The target was an acetyltransferase.

Target sequence: MSHQRHRNLLIVGARGFGREVLNYIQNDNPLFTVKGFLDQNVDALAGYDRDVGVVGDPFTYQPLENEAFIAALGDPRQRFKYTATLRDVHHVDFATVVHPRANVAAHSHMRHGCIIAPNVGISCDVEIGEFTHIQEYTVIGHDARIGNWCQINSHCTIAGGAQIGHFVTIHPNCVITANARIGDGVTVGAGSVVIGKIPEGVTILGNPARRFSFTPG

Starting binder: MDDDDGLPESVKSAKRLSRRSLRTIARIWADDPAPSSDSPEQAREDVQFYEAARARLAELARR

In silico complex, binder last:
Amino acid sequence: MSHQRHRNLLIVGARGFGREVLNYIQNDNPLFTVKGFLDQNVDALAGYDRDVGVVGDPFTYQPLENEAFIAALGDPRQRFKYTATLRDVHHVDFATVVHPRANVAAHSHMRHGCIIAPNVGISCDVEIGEFTHIQEYTVIGHDARIGNWCQINSHCTIAGGAQIGHFVTIHPNCVITANARIGDGVTVGAGSVVIGKIPEGVTILGNPARRFSFTPG
Amino acid sequence: MDDDDGLPESVKSAKRLSRRSLRTIARIWADDPAPSSDSPEQAREDVQFYEAARARLAELARR
């Protein structure tokens, strides 16, 4: 008798975004059965009525062969940290989850570990790197390139030809103009309009977005 | 020796990261302190994790 493989899914992160991802899967994606969450806090779901719970700690969990993983952590640094053992020690399968109500055009590609939320629009010839999340109502124009470990929040427009590096966070309601270049590790503040080339590692805000930095003290 | 026994599992795991992950940490977050977190305890653990990762990369570079 041939054995049909079942994809048992572990969700890394049992907080608000984790609960959203659970809903994406249980309501709308029949390819996975959610086994549970991985979180360091065994009580992370206390007070929330869900039919699955925290089943392990992401740093000590021992994966099974038929398991797949998704990283439901909005902050790229937390996402990188809390997936690190699963990636580097256990080499687990981090799946890409595309919500059925997302519209992904032909000739666009996503690496593994991505989450594409409902009502996202991705035009043709777009490339999206690993572990990048794109939240609801964001649209991405033709030929855009988005790197690894990015967090693209809700209601953003990434215009055609834009190039976004790795570990970039774009807060809600931003416009990244055509052919803009955003360096690695940039943070774009909510409501910004990004024009031109942004060097790596800076935080920008405004229309047009300009460098914004905190001065401690 | 007591340091390893008292370290969080996350911090101990930093020593087992791939060279690719270690280089990513060193390049992207070299001078950036703790990531955002829910508590002061988690923030300290985050800092320890990234410091341990950078130390591990430096150790491997000497081999």
């Amino acid at each position: 008798m041939s054995h049909q493989r079942h994809r048992n899914l572990l969700i890394v992160g049992a907080r608000g975004f984790g609960r959203e991802v659970l809903n994406y899967i249980q309501n709308d994606n029949p390819l996975f059965t959610v086994k549970g969450f991985l979180d360091q806090n065994v009580d992370a779901l206390a007070g929330y009525d869900r039919d699955v719970g925290v089943v392990g700690d992401p740093f000590t969990y021992q994966p099974l062969e038929n398991e797949a993983f998704i990283a439901a952590l909005g902050d790229p640094r937390q996402r990188f940290k809390y997936t690190a053992t699963l990636r580097d020690v256990h080499h687990v399968d981090f799946a890409t989850v595309v919500h059925p109500r997302a519209n992904v055009a032909a000739h666009s590609h996503m690496r593994h570990g991505c989450i594409i939320a409902p009502n996202v629009g991705i035009s043709c010839d777009v490339e999206i790197g690993e572990f990048t999340h794109i939240q609801e109502y964001t649209v991405i124009g033709h030929d855009a390139r988005i790197g690894n470990w990015c967090q693209i929040n809700s209601h953003c427009t990434i215009a055609g030809g834009a190039q976004i590096g790795h570990f970039v966070t774009i807060h809600p309601n931003c416009v990244i103009t055509a052919n803009a270049r955003i360096g690695d590790g940039v943070t774009v503040g909510a409501g910004s309009v990004v024009i031109g080339k942004i060097p790596e590692g800076v935080t920008i805000l405004g229309n047009p977005a300009r460098r914004f930095s905190f001065t401690p003290g | 020796m007591d340091d390893d026994d008292g370290l969080p599992e996350s911090v101990k795991s930093a020593k087992r990261l791939s060279r690719r992950s270690l280089r990513t940490i060193a390049r992207i977050w070299a001078d950036d302190p703790a990531p955002s977190s829910d508590s002061p305890e988690q923030a300290r653990e985050d800092v320890q994790f990234y410091e341990a990762a950078r130390a591990r990369l430096a150790e491997l570079a000497r081999r």

All structures and changes in binding were computed predictions, and none was confirmed by measurement.

The first mutant carried I25K, in the binder's second helix, where the isoleucine had rested against target F80. Taken alone, this variant was predicted to bind far less tightly than the starting design, which remained the current lead. It could not be placed reliably on the target, probably because a charged lysine suited the aromatic surface of F80 poorly.

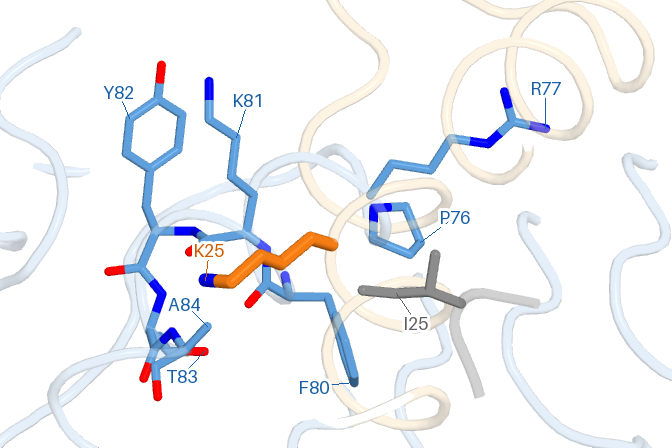
I25K overlaid on the earlier pose, with the old side chain gray, the new one orange and target residues, including R77, F80 and A84, blue. Each close-up shows one of several predicted models, with close polar atoms joined by dashes; some don't hold up in repeat predictions, and the text doesn't count them.

F49Q replaced a phenylalanine in the binder's third helix that had lain against target K81. The edit greatly weakened predicted binding, and no convincing complex emerged. A ring can cover the hydrocarbon stretch of a lysine, and polar glutamine was likely a poor substitute.

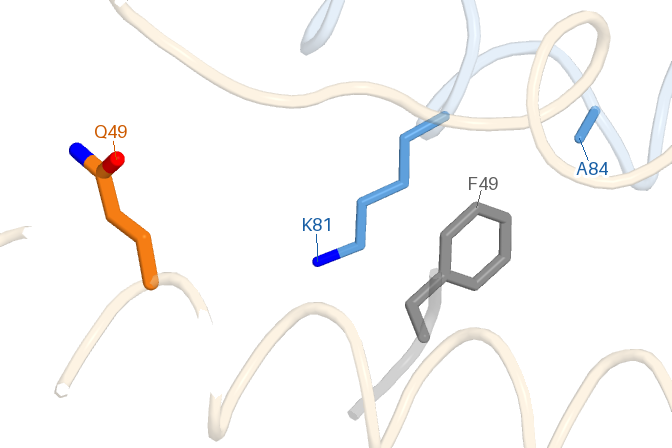
F49Q overlaid on the earlier pose, beside target K81 and A84.

The next mutant paired S18A with F49W. Binder S18, in the loop after the first helix, had hydrogen-bonded to target D88 through side chain and backbone, while F49 had touched target K81. The pair severely compromised predicted affinity and left the binding mode uncertain. Loss of the serine hydroxyl was a plausible cause, but the two edits could not be judged separately.

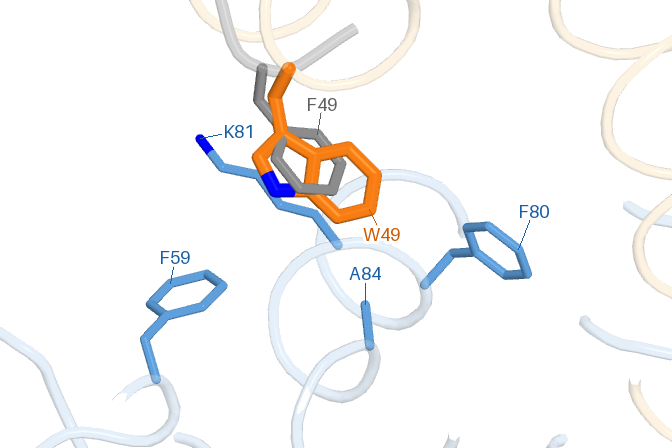
F49W with target F59, F80, K81 and A84.

I28M changed a second-helix residue that had contacted target F167. The binder with I28M was a stronger predicted hit and became the current lead. Methionine kept that contact and also reached target D184, although binder S36 lost its hydrogen bond to target D75. The longer, more flexible side chain may have fitted this version of the interface better.

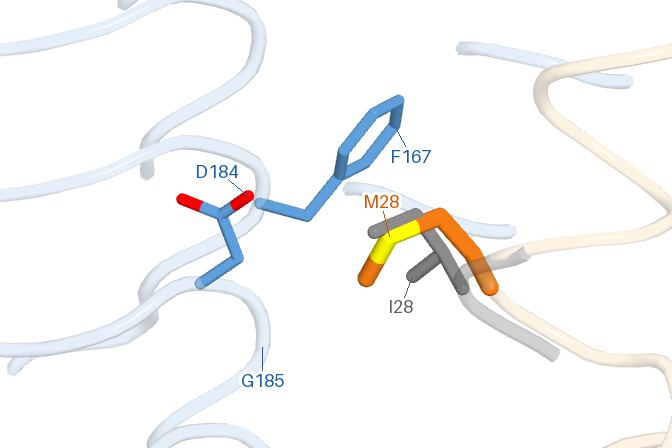
I28M with target F167, D184 and G185.

L17H altered a binder loop residue that had nestled against target A84 and D88. With this edit, the modelled association seemed to deteriorate sharply, and no dependable bound arrangement was found. The small, nonpolar A84 probably suited leucine better than a polar ring.

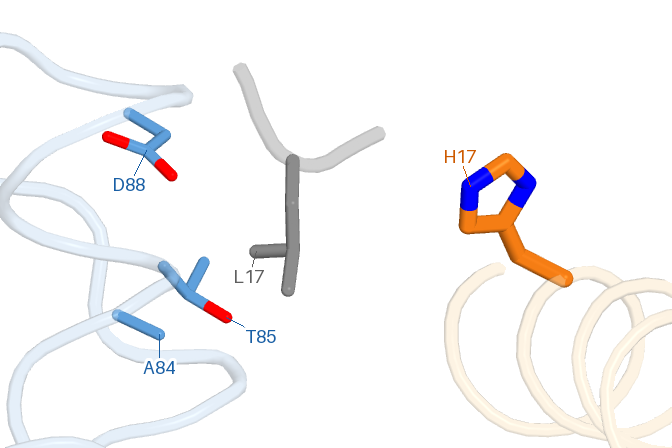
L17H overlaid on the earlier pose, near target A84, T85 and D88.

S18E and P35R came together in the binder's loops, where S18 had hydrogen-bonded to target D88 and P35 had leaned on target R77. This variant was expected to bind far less tightly than the current lead. Its position on the target was unresolved. Glutamate could have been repelled by the acidic D88, though this mutant did not isolate either edit.

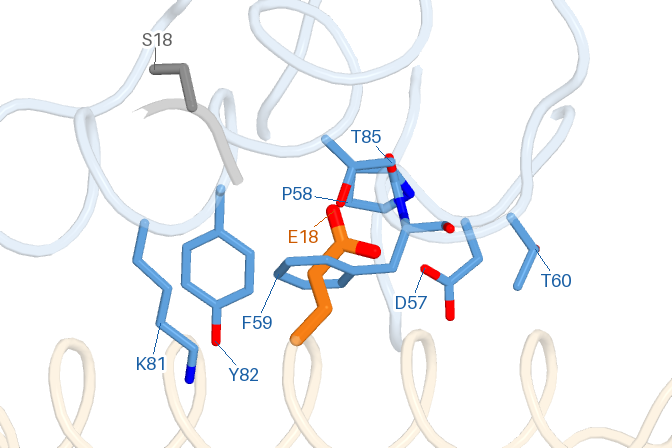
S18E overlaid on the earlier pose, with target residues including F59, K81 and T85.

Y50A removed a third-helix tyrosine that had touched target R77 and hydrogen-bonded to its backbone. The edit improved predicted binding and joined I28M in the current lead. Alanine made no lasting target contact. Elsewhere, binder M28 gained a backbone hydrogen bond to R77, and binder W29 lost contact with target F167. The binder may have settled differently, but the contacts did not clearly explain the gain.

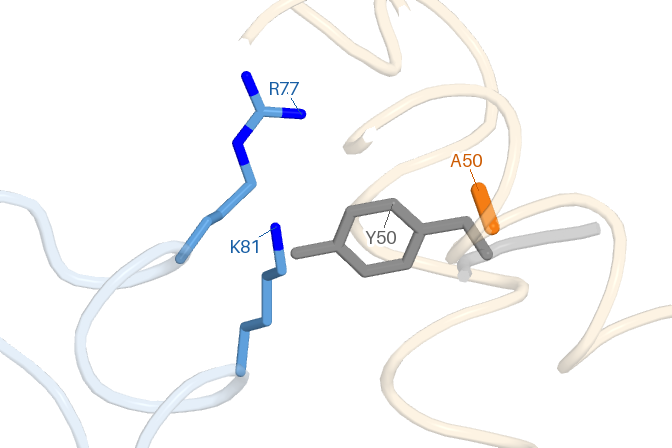
Y50A with target R77 and K81.

D46S replaced a third-helix aspartate that had formed a hydrogen bond with target Q78 and a salt bridge with target K81. The edit left predicted affinity about the same and was not kept. Serine only grazed K81, suggesting that these polar bonds added little net benefit, perhaps because water competed for them.

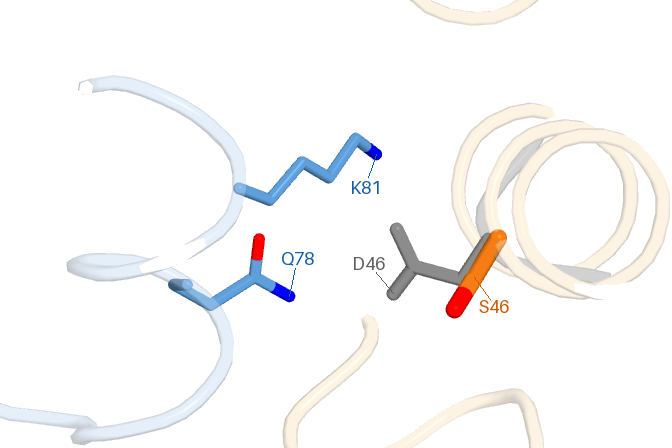
D46S with target Q78 and K81.

S10L and E45N changed the binder's first and third helices, where S10 had touched target F59 and E45 had formed a salt bridge with target K81. This binder was a far weaker predicted hit than the current lead. Leucine still met F59, while asparagine hardly reached K81. Either the lost charge pair or the extra bulk at position 10 could have been responsible.

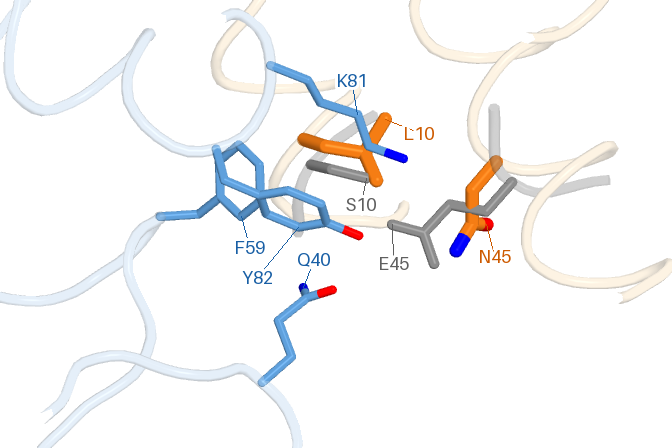
S10L and E45N with target Q40, F59, K81 and Y82.

Another mutant combined A14V with P35R. Binder A14, in the first helix, had made no persistent target contact, and P35 had rested on target R77. With both edits, the modelled association seemed to improve, and both entered the current lead. Valine also lacked a steady contact, R35 sat near the like-charged R77, and binder E45 gained packing against target K81. These contacts offered no clear explanation, and neither edit could be credited alone. The result did make S18E the likelier culprit in the earlier pairing with P35R.

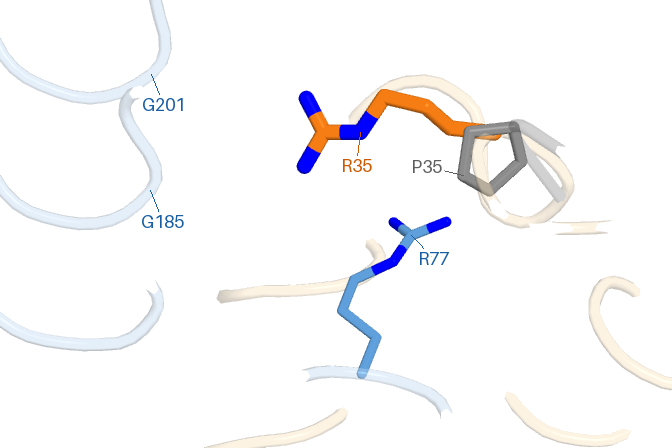
P35R with target R77, G185 and G201.

M28I restored isoleucine where the binder's methionine had touched target F167 and made a backbone hydrogen bond to target R77. Taken alone, this variant was predicted to bind about as tightly as the current lead, which kept M28. Isoleucine retained both interactions and added packing on target R77 and F80, but contacts elsewhere with target D88, E130 and D184 were lost. Methionine's earlier advantage apparently depended on the surrounding sequence.

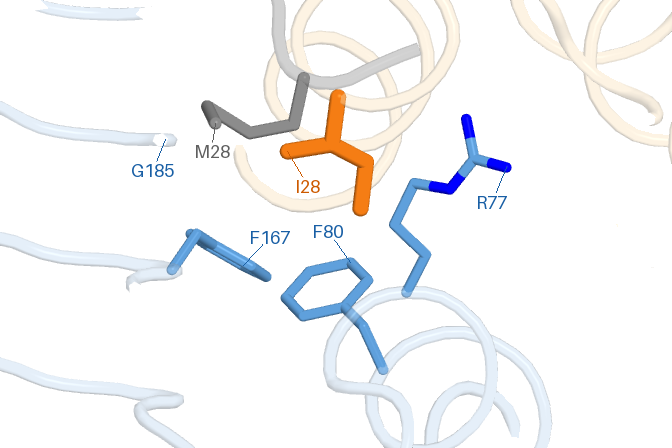
M28I with target R77, F80, F167 and G185.

S21I was tested with D46W. Binder S21, in the second helix, had touched target F80 and hydrogen-bonded to target R87 and D88, while D46 had bonded to target Q78 and K81. The edits greatly weakened predicted binding. Isoleucine lay against F80 and D88, and tryptophan against target R77 and K81, without those polar bonds. Since D46S had been tolerated, suspicion fell on the loss of S21, although tryptophan's bulk could also have hurt.

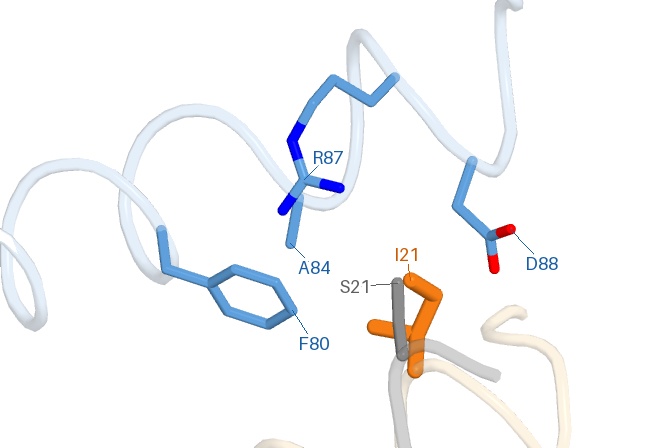
S21I with target F80, A84, R87 and D88.

S21R changed only that serine, with its hydrogen bonds to target R87 and D88. The edit severely compromised predicted affinity. Arginine formed salt bridges with target D88 and E130, but it approached the positive R87, and binder S18 lost all its contacts with D88. The new charge pairs apparently could not replace a network built around two small serines.

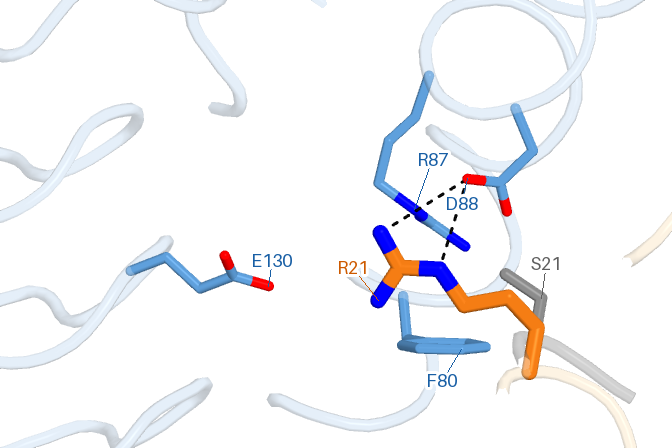
S21R with target F80, R87, D88 and E130.

R16V and F49I replaced binder residues that had touched target V89 from the first helix and target K81 from the third, respectively. This binder was a weaker predicted hit than the current lead. Both new side chains kept those partners, while binder S18 lost its packing on target D88. Smaller, branched residues may have covered the surface less well, but the share of each edit was unknown.

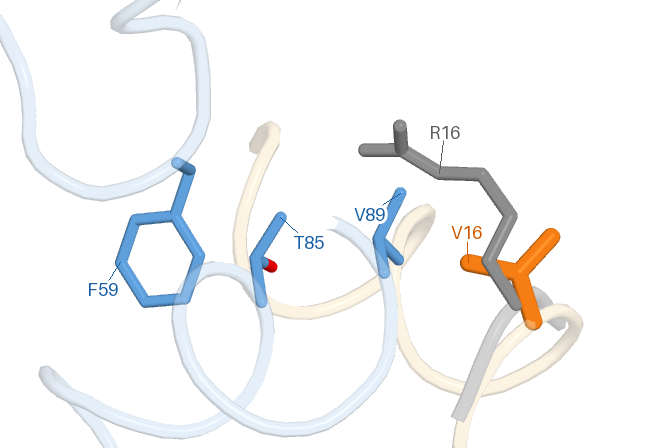
R16V with target F59, T85 and V89.

T24I changed a second-helix threonine that had sat against target F80 and F167. With this edit, the modelled association seemed to hold, and the current lead was unchanged. Isoleucine met the same two rings, suggesting that the threonine hydroxyl was dispensable.

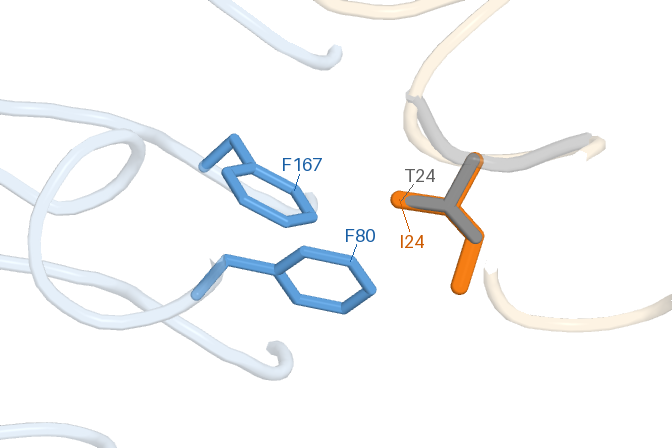
T24I with target F80 and F167.

T24W put a much larger residue in place of the same threonine beside target F80 and F167. Taken alone, this variant was expected to bind about as tightly as the current lead, so T24 stayed. Tryptophan additionally reached target H166, while binder S18 lost its packing on target D88. The site seemed to accept bulk without rewarding it.

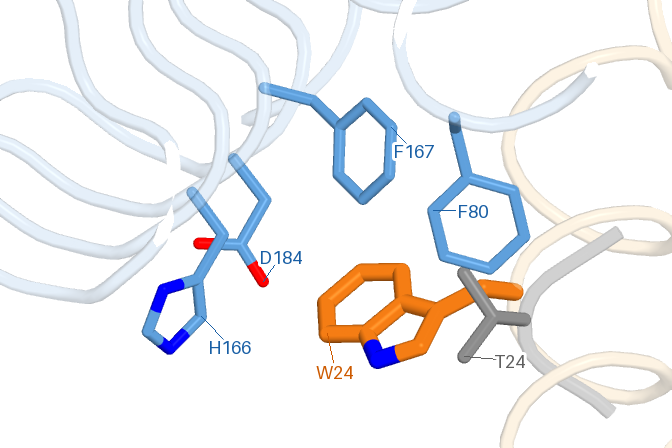
T24W with target F80, H166, F167 and D184.

F49W and A50Y changed neighbors in the binder's third helix, where F49 had contacted target K81 and A50 had lacked a steady partner. The edits improved predicted binding and were both kept. Tryptophan spanned target F80 and K81, while the restored tyrosine made no lasting target contact. Binder S13 and S36 gained hydrogen bonds to target T85 and Q78, respectively, and binder W29 regained target F167. The broader ring plausibly helped, though neither edit was isolated. Its acceptance here pointed toward S18A as the problem in the earlier pairing with F49W.

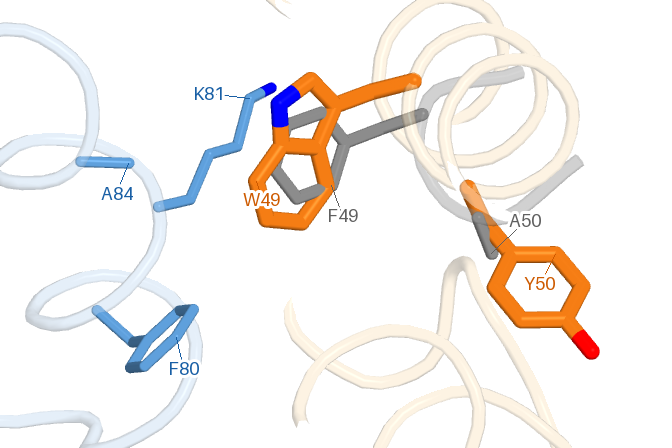
F49W and A50Y with target F80, K81 and A84.

That mutant was the best design overall and was predicted to bind far better than the start. It carried A14V, I28M, P35R and F49W, with position 50 back to tyrosine.

Final binder: MDDDDGLPESVKSVKRLSRRSLRTIARMWADDPARSSDSPEQAREDVQWYEAARARLAELARR

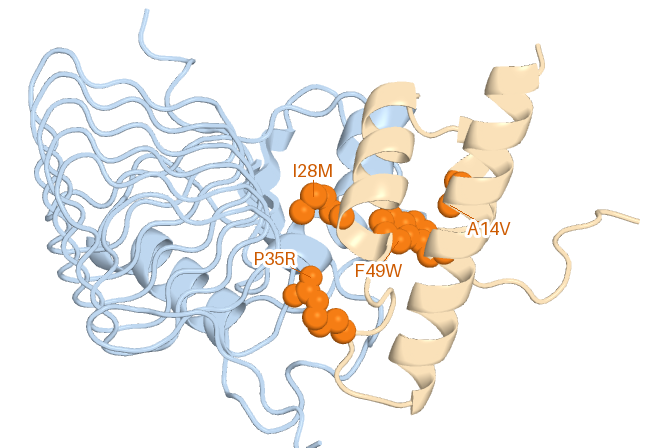
The final complex, with the target pale blue, the binder pale orange and side chains that differ from the start as orange spheres.

The predictions favored a binder that covered target F80, F167 and the stem of K81 with nonpolar side chains: isoleucine at binder position 25, methionine or isoleucine at 28, and an aromatic ring at 49, alongside the untested W29. Around target A84, R87 and D88, they favored leucine at binder position 17 and small hydrogen-bonding serines at 18 and 21. An acidic residue at binder position 45, facing target K81, also looked worth keeping, although the evidence for 18 and 45 came only from paired edits. Binder position 24 accepted larger hydrophobic residues, and 46 accepted serine. The predictions argued against lysine at binder position 25, histidine at 17, glutamine at 49 and bulky residues at 21, even one that offered new salt bridges.